# Nanobody mutations against a DUF7710 domain-containing protein

The target was a DUF7710 domain-containing protein from Actinomycetes.

Target sequence: MRRRPSADQRDPLRPAVWLFHGEHARHASGVFDTLDAGLAWAAEHQVTGILAEYPYGGAYDVAVSEGRFTPSKAHHGTADHVAAFSPGLRHVHLTGGRPDQ

Starting nanobody, numbered sequentially: EVQLVESGGGLVQPGGSLRLSCAASGVTSSDTAMGWFRQAPGKGREFVATHKIENGVGRTNYADSVKGRFTISRDNAGNSVYLQMNSLRAEDTAVYYCLFYEPSPADPNRLLVYWGQGTQVTVSS

Predicted structure:
């Protein structure tokens, strides 16, 4: 069983990015290699939305392979389920570029 | 609620040194990150250095532009972070911001992030 890395540690064998999704936007408006880069950008532009960690590849497939999700029901892994699957990784809520508390 | 207090900025000659401090109060987790970012007039905010505590193990990271000149450290409790800045140059002139984040107790995947108000560092003859 693969050991889960800590929250601040980037697994070099599991590449990931941070996407910013604005409160009223249908699409992400920023992609960052690190949380720190996204936070600096968000503070500069005073944006409101969610900055979230995404794996490279399919969120469903990566979650299953890493043991973060175990398919157990008939609808798991169907096209609709895969297409709507949230990565379930780290994220920050931002208002005016500042974290929500 | 976490509160951050920054100090240690000032005016210094090129080649000089300064030490920045940032103290966090109201911390709820033992796994926290603290770091420093800076913003020069008319420029974006950029990463300088972080010290992250994960599973009791501290790790540091530095921007290439400051590596070898700046050193980040934390006190024993881990709630204060320091930036020792040596061999300062004019391009280091900026407002320096403390960053703190910790996992939410309610949802460990949600990070609660806090910025300090900034402290001015000016490197000039």
């Amino acid at each position: 069983m693969r050991r889960r890395p800590s929250a601040d540690q980037r697994d070099p064998l599991r590449p990931a990015v941070w996407l910013f999704h604005g409160e009223h936007a249908r699409h992400a408006s920023g992609v960052f290699d690190t949380l720190d880069a996204g936070l600096a950008w968000a503070a500069e532009h005073q944006v409101t939305g969610i900055l979230a960690e995404y794996p490279y590849g399919g969120a469903y497939d990566v979650a299953v392979s890493e043991g973060r999700f175990t398919p157990s029901k008939a609808h798991h892994g169907t096209a609709d389920h895969v297409a709507a699957f949230s990565p379930g990784l780290r994220h920050v809520h931002l208002t005016g570029g500042r974290p929500d508390q | 609620e976490v509160q951050l207090v920054e100090s240690g900025g000032g005016l210094v000659q090129p080649g000089g040194s300064l030490r920045l401090s940032c103290a966090a109060s109201g911390v709820t987790s033992s796994d926290t990150a603290m770091g420093w970012f800076r913003q020069a007039p008319g420029k974006g905010r950029e990463f300088v250095a972080t010290h992250k505590i994960e599973n009791g193990v501290g790790r540091t990271n530095y921007a290439d532009s400051v590596k070898g000149r700046f050193t980040i450290s934390r006190d024993n409790a881990g709630n204060s972070v320091y930036l020792q800045m040596n061999s300062l140059r004019a391009e280091d002139t900026a407002v320096y911001y403390c960053l703190f984040y910790e996992p939410s107790p309610a949802d460990p995947n949600r990070l609660l992030v806090y910025w300090g108000q900034g402290t001015q560092v000016t490197v000039s003859s």

All structures and changes in binding were computed, and none was checked by experiment.

## CDR2 and CDR3

The first mutant changed the nanobody's lysine 52 to glutamate, arginine 59 to methionine and tyrosine 101 to serine. It came out far behind the starting design in the prediction, with no reliable pose. Lys52 had rested against target Asp8, which glutamate might repel, while serine offered little to replace Tyr101's packing on target Leu35.

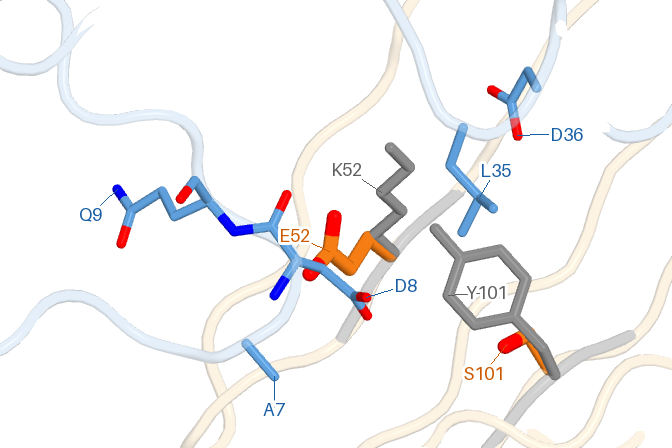
Lysine 52 to glutamate and tyrosine 101 to serine, overlaid on the earlier pose near target Asp8 and Leu35, with old side chains gray, new ones orange and target residues blue. In every panel, a dashed line is a polar contact in that particular model; the text follows the consensus of the predictions, so the two can differ.

Glutamate 54 to asparagine, arginine 59 to glutamine and leucine 111 to threonine underperformed the running best, still the starting design, in silico. In CDR2, Asn54 lost glutamate's hydrogen bonds to target Ser6 and the Asp8 backbone. In CDR3, Thr111 kept the backbone pairing with target His91 but packed on Val92 instead of Arg90.

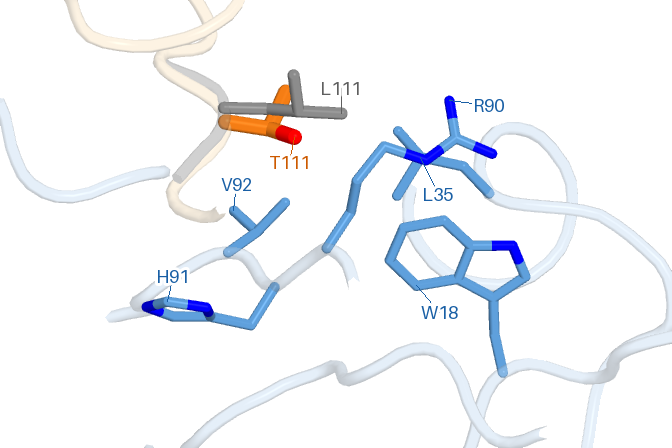
Leucine 111 to threonine beside target Arg90, His91 and Val92.

Isoleucine 53 to phenylalanine, tyrosine 101 to arginine and tyrosine 114 to lysine were predicted to be tolerated, without displacing the running best. Arg101 still packed on target Leu35 and formed a salt bridge with Asp36. That gain may have been offset by its nearness to positively charged target Arg90 and by the loss of Tyr114's hydrogen bond to target Gln101.

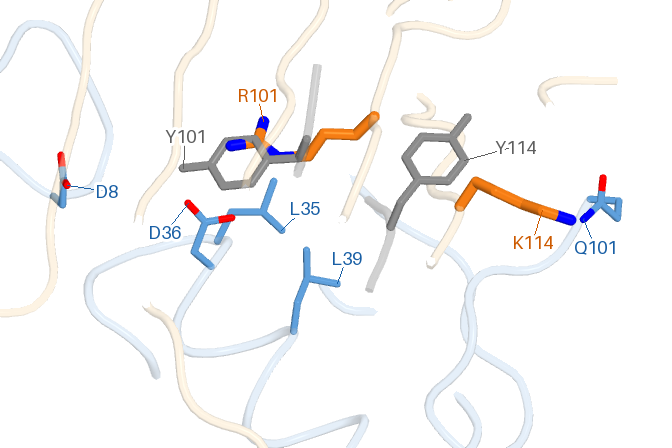
Tyrosine 101 to arginine and tyrosine 114 to lysine, with target Leu35, Asp36 and Gln101.

A mutant combining lysine 52 to alanine, leucine 111 to phenylalanine and valine 113 to glutamine was predicted to be severely damaging and gave no dependable pose. Val113 had sat against target Leu39, Val92 and Pro99, a nonpolar patch probably ill suited to an amide. The bulkier Phe111 or the lost contact with target Asp8 could also have contributed.

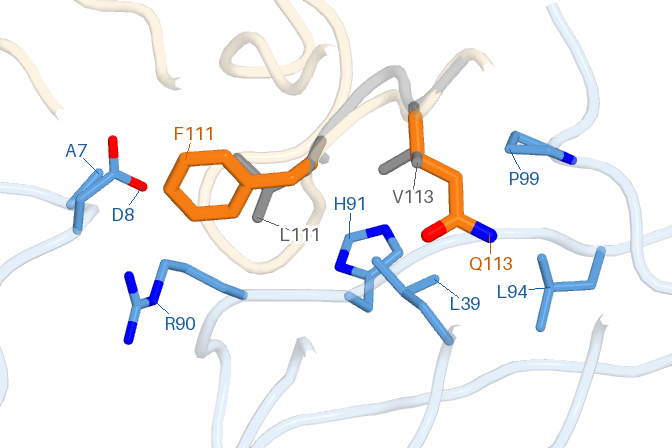
Leucine 111 to phenylalanine and valine 113 to glutamine, overlaid on the earlier pose near target Leu39, Arg90 and Pro99.

## The target helix and neighbouring strand

Leucine 99 to phenylalanine, tyrosine 101 to proline and aspartate 107 to tyrosine came out behind in the prediction. Phe99 and Pro101 still reached target Leu39 and Leu35, respectively, but the pose shifted. Framework Phe37 left target Asp36, and framework Trp115 moved from target Leu39 to Pro99. Proline's constrained backbone may have reshaped CDR3.

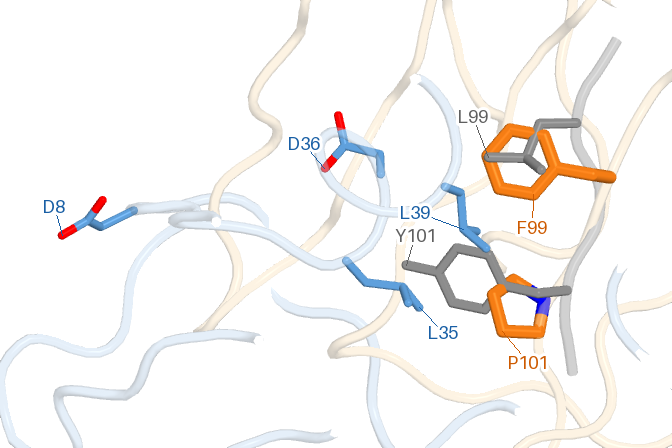
Tyrosine 101 to proline and leucine 99 to phenylalanine beside target Leu35, Asp36 and Leu39.

With threonine 32 to isoleucine, leucine 111 to methionine and tyrosine 114 to leucine, the nanobody underperformed in silico. Met111 preserved leucine's contacts, and CDR1 position 32 stayed off the target. Leu114 only grazed target Gln101, and Leu99 came away from target Leu39. These losses perhaps outweighed a new hydrogen bond from Tyr101 to target Asp36.

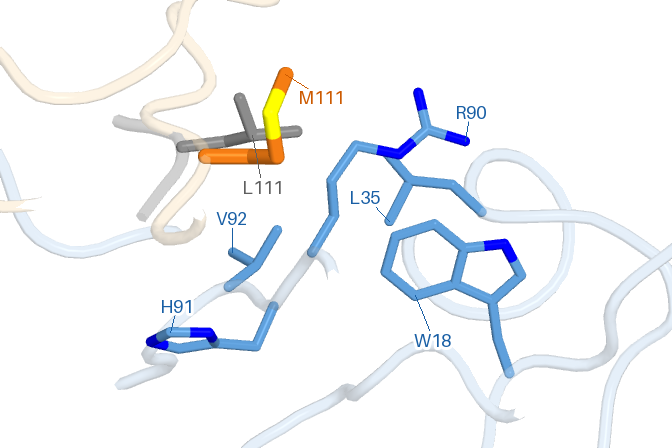
Leucine 111 to methionine beside target Arg90, His91 and Val92.

Alanine 33 to glycine, lysine 52 to glutamate and arginine 110 to tyrosine fell far behind in the prediction, leaving no trustworthy pose. Arg110 had lain against target His91 and His93. Every mutant replacing Lys52 had now lost its pose, suggesting that the lysine mattered, though it was never changed alone.

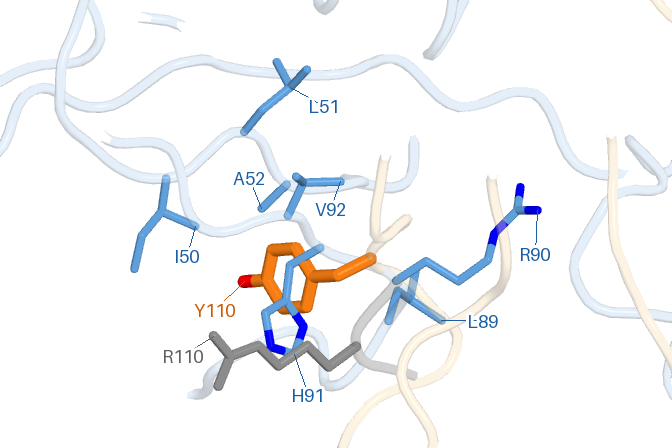
Arginine 110 to tyrosine, overlaid on the earlier pose near target Arg90, His91 and Val92.

## The target's N-terminal stretch and helix

Glutamate 54 to phenylalanine, arginine 59 to isoleucine and asparagine 109 to serine came out level in the prediction and were not kept. Phe54 exchanged contacts at target Ser6 and Asp8 for packing along Gln9 to Pro12, while Ile59 reached target Pro12 and Leu13. Ser109 stayed paired with target His91 but lost Gly88 and Leu89. The new packing apparently made up for the losses.

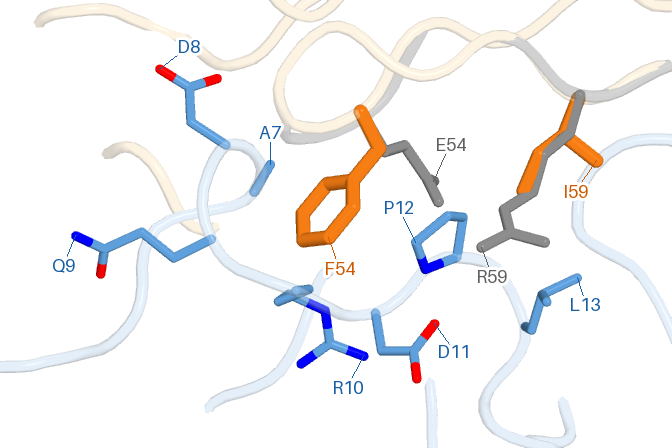
Glutamate 54 to phenylalanine and arginine 59 to isoleucine near target Asp8 to Leu13, with the old binder overlaid on the new pose.

The combination of glutamate 54 to asparagine, leucine 99 to isoleucine and tyrosine 101 to glutamate underperformed badly in silico. No convincing pose emerged. Glu101 would have put a negative charge near target Asp36 and removed the ring that packed on Leu35, a plausible double penalty.

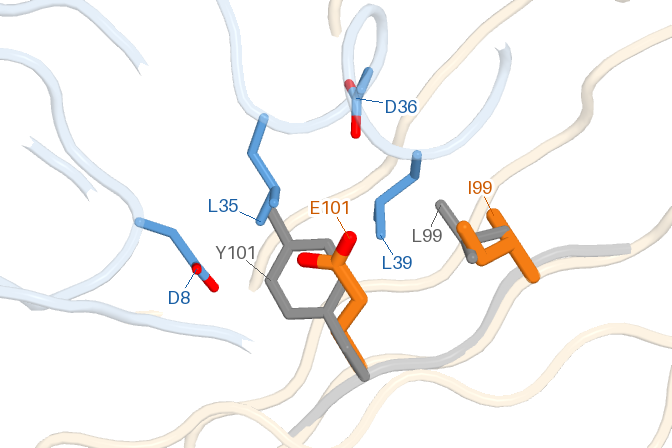
Tyrosine 101 to glutamate and leucine 99 to isoleucine, overlaid on the earlier pose near target Leu35, Asp36 and Leu39.

Glutamate 54 to asparagine, tyrosine 101 to threonine and valine 113 to isoleucine were predicted to be damaging. Ile113 retained valine's nonpolar partners and added target Leu35. However, neither Asn54 nor Thr101 held a lasting contact, and Trp115 left target Leu39, which probably cost more than the larger side chain gained.

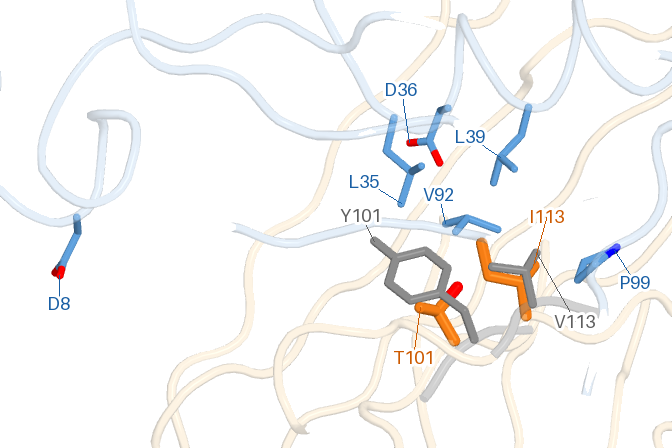
Valine 113 to isoleucine and tyrosine 101 to threonine among target Leu35, Leu39, Val92 and Pro99.

## CDR3 and the target's C-terminal tail

Leucine 99 to phenylalanine, arginine 110 to glutamate and tyrosine 114 to tryptophan came out behind in the prediction. Despite its reversed charge, Glu110 still packed on target His91 and His93. Phe99 lost target Leu39, and Trp114 lay against target Gln101 without tyrosine's hydrogen bond. Extra framework packing evidently did not compensate.

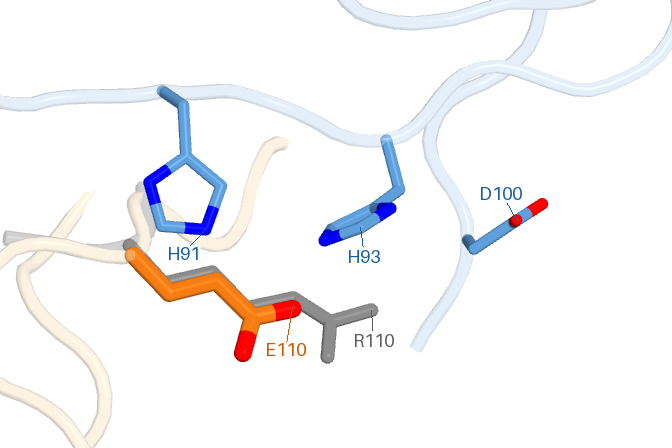
Arginine 110 to glutamate beside target His91, His93 and Asp100.

Arginine 59 to lysine, aspartate 107 to asparagine and tyrosine 114 to arginine were predicted to be tolerated, leaving the running best unchanged. The first two positions had been marginal contacts. Arg114 merely brushed target Pro99 and Gln101, so tyrosine's hydrogen bond there seemed dispensable.

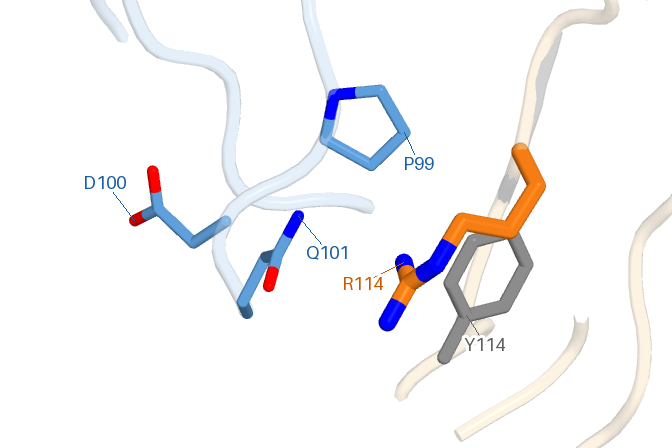
Tyrosine 114 to arginine beside target Pro99, Asp100 and Gln101.

The mutant with threonine 50 to arginine, leucine 112 to methionine and valine 113 to serine underperformed heavily in silico and lacked a credible pose. Like glutamine earlier, serine put a polar group against target Leu39, Val92 and Pro99. Arginine may also have been too large where Thr50 had skimmed target Asp36.

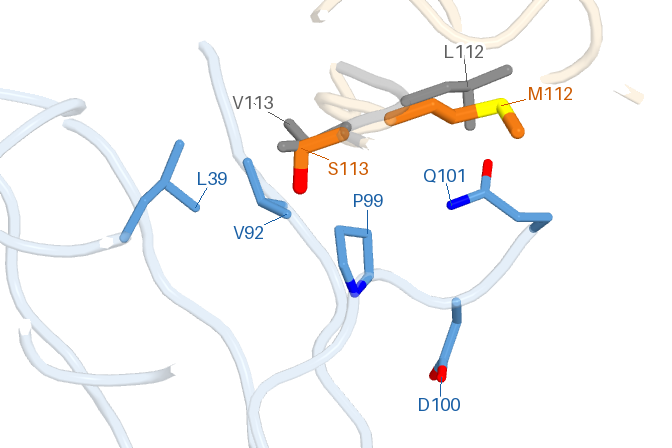
Valine 113 to serine and leucine 112 to methionine, overlaid on the earlier pose near target Leu39, Val92, Pro99 and Gln101.

## Around target Arg90 and His91

Valine 57 to tryptophan, leucine 111 to isoleucine and tyrosine 114 to tryptophan outperformed the starting design in silico, and this mutant became the running best. Ile111 kept its contacts with target Arg90 and His91 and added Leu35 and Val92, perhaps because its shape fitted better between helix and strand. Tyr101 hydrogen-bonded to target Asp36, Trp114 packed on target Gln101, and Trp57 lightly touched target Arg2 and Arg4. Trp114 had also appeared in a losing mutant, and no single mutation could be credited.

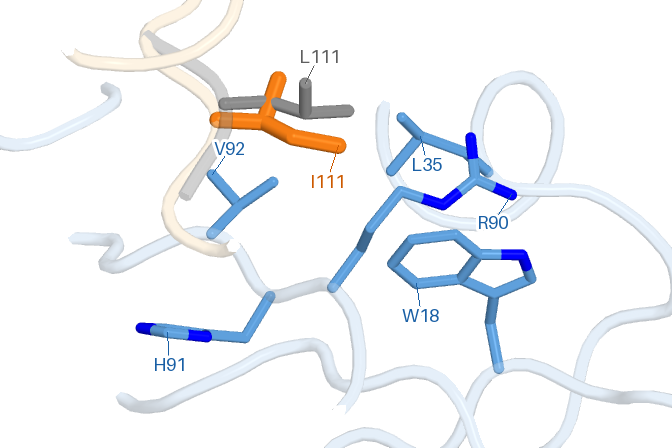
Leucine 111 to isoleucine among target Leu35, Arg90, His91 and Val92.

On that background, threonine 32 to serine, glycine 56 to tyrosine and leucine 112 to tyrosine were predicted to be advantageous and were carried into a new running best. Glycine had made no steady contact, whereas Tyr56 packed on target Arg10 and Arg90 and made a backbone hydrogen bond to Arg90. Aromatic rings pack well against arginine, so this may have contributed. Tyr112 stayed on target Gln101, and Ser32 remained off the interface. The pose shifted, costing Glu54 a salt bridge with target Arg90 and Val113 its contact with target Val92.

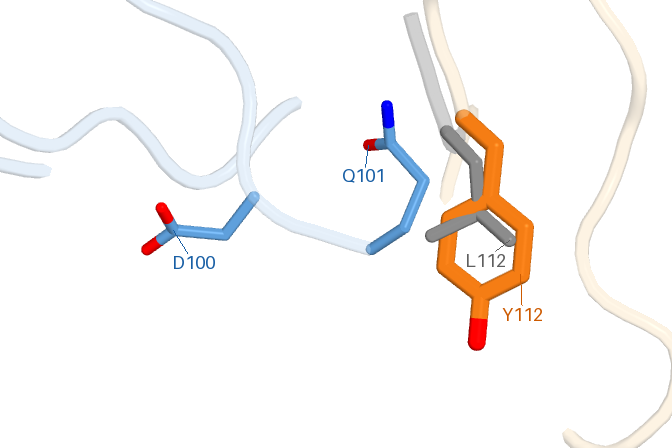
Leucine 112 to tyrosine beside target Asp100 and Gln101.

Next, aspartate 107 to leucine, arginine 110 to glutamine and tyrosine 112 to arginine came out far behind this running best in the prediction. Gln110 kept its packing on target His91 and His93, but Arg112 lost target Gln101. The nanobody also shifted, pulling Tyr56 off target Arg90, so the harm may have spread from CDR3 to CDR2.

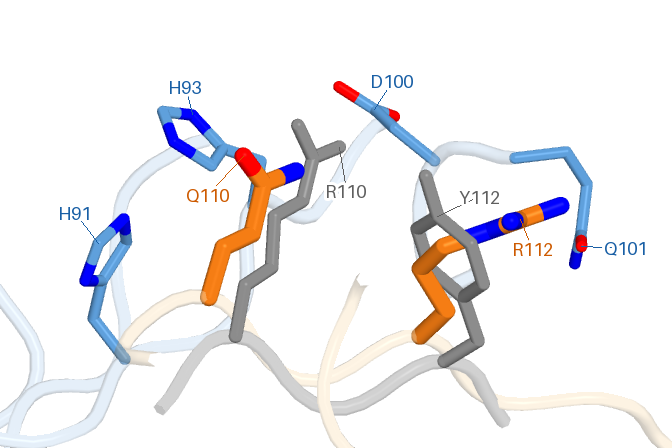
Arginine 110 to glutamine and tyrosine 112 to arginine, with target His91, His93 and Gln101.

Tyrosine 56 to tryptophan, isoleucine 111 to valine and tyrosine 112 to phenylalanine were predicted to be strongly damaging. Trp56 held target Arg90 but lost Arg10, while Val111 and Phe112 kept their predecessors' partners. The contacts did not explain so large a drop.

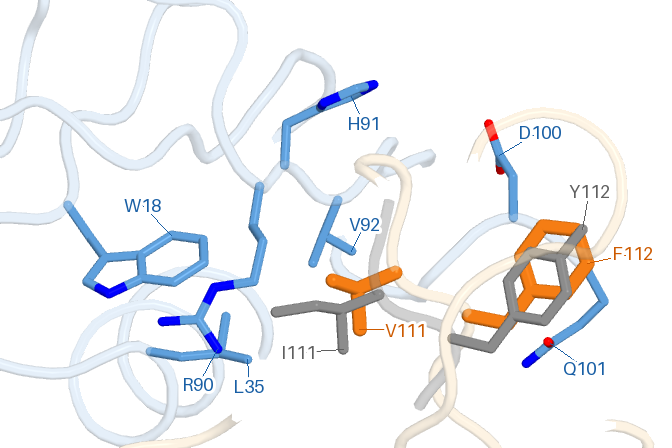
Isoleucine 111 to valine and tyrosine 112 to phenylalanine, with target Arg90, Val92 and Gln101.

Tyrosine 56 to lysine, tyrosine 101 to proline and asparagine 109 to tyrosine underperformed sharply in silico, with no reliable pose. Lys56 would have faced the like charges of target Arg10 and Arg90, and proline could not reproduce the hydrogen bond to target Asp36. Tyrosine may also have crowded the site where Asn109 bonded to the backbone of target Gly88.

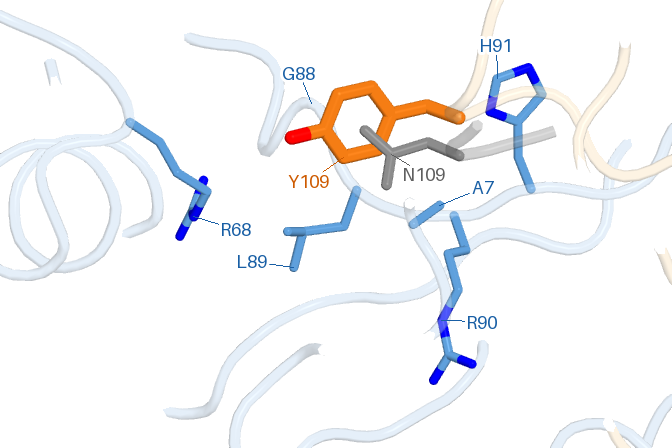
Asparagine 109 to tyrosine near target Gly88, Leu89 and His91.

## The whole interface

The overall best carried Ser32, Tyr56, Trp57, Ile111, Tyr112 and Trp114. It came out far ahead of the starting design in the prediction, with a moderately confident modelled interface.

Final nanobody: EVQLVESGGGLVQPGGSLRLSCAASGVTSSDSAMGWFRQAPGKGREFVATHKIENYWGRTNYADSVKGRFTISRDNAGNSVYLQMNSLRAEDTAVYYCLFYEPSPADPNRIYVWWGQGTQVTVSS

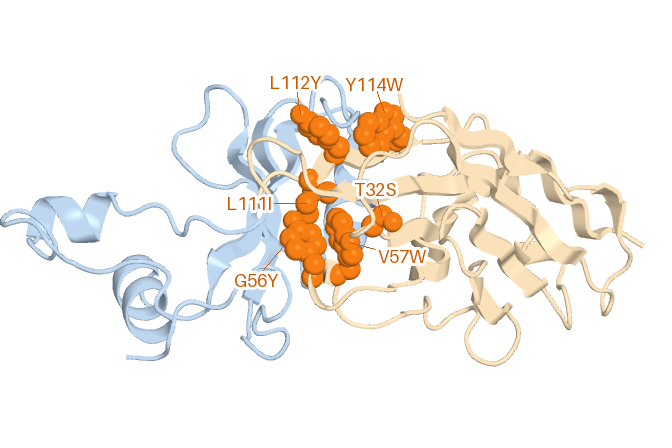
The final complex, with the target pale blue, the binder pale orange and mutated side chains as orange spheres.

Because mutations always came in groups, preferences at single positions remained inferences. The predictions favored a CDR3 that paired with the backbone of target His91 through positions 109 and 111, with Arg110 lying across target His91 and His93. Isoleucine was the favored residue at 111, against target Arg90 and Val92. Position 113 suited a compact nonpolar side chain against target Leu39 and Pro99.

On the target helix, the predictions favored a residue at 101 that could both pack on Leu35 and bond to Asp36, as tyrosine did and the tolerated arginine also could. Framework Phe37 and Phe47 covered the same helix, with Thr50 hydrogen-bonding to target Asp36. Farther out, the favored design placed Tyr56 against target Arg10 and Arg90, and Tyr112 and Trp114 against target Gln101, though 114 also tolerated basic residues.

The predictions argued against polar residues at 113, against small, acidic or proline residues at 101, and against replacing Lys52. Even conservative swaps at 56, 111 and 112 fared poorly together, so keeping the same contact partners did not guarantee the same predicted binding.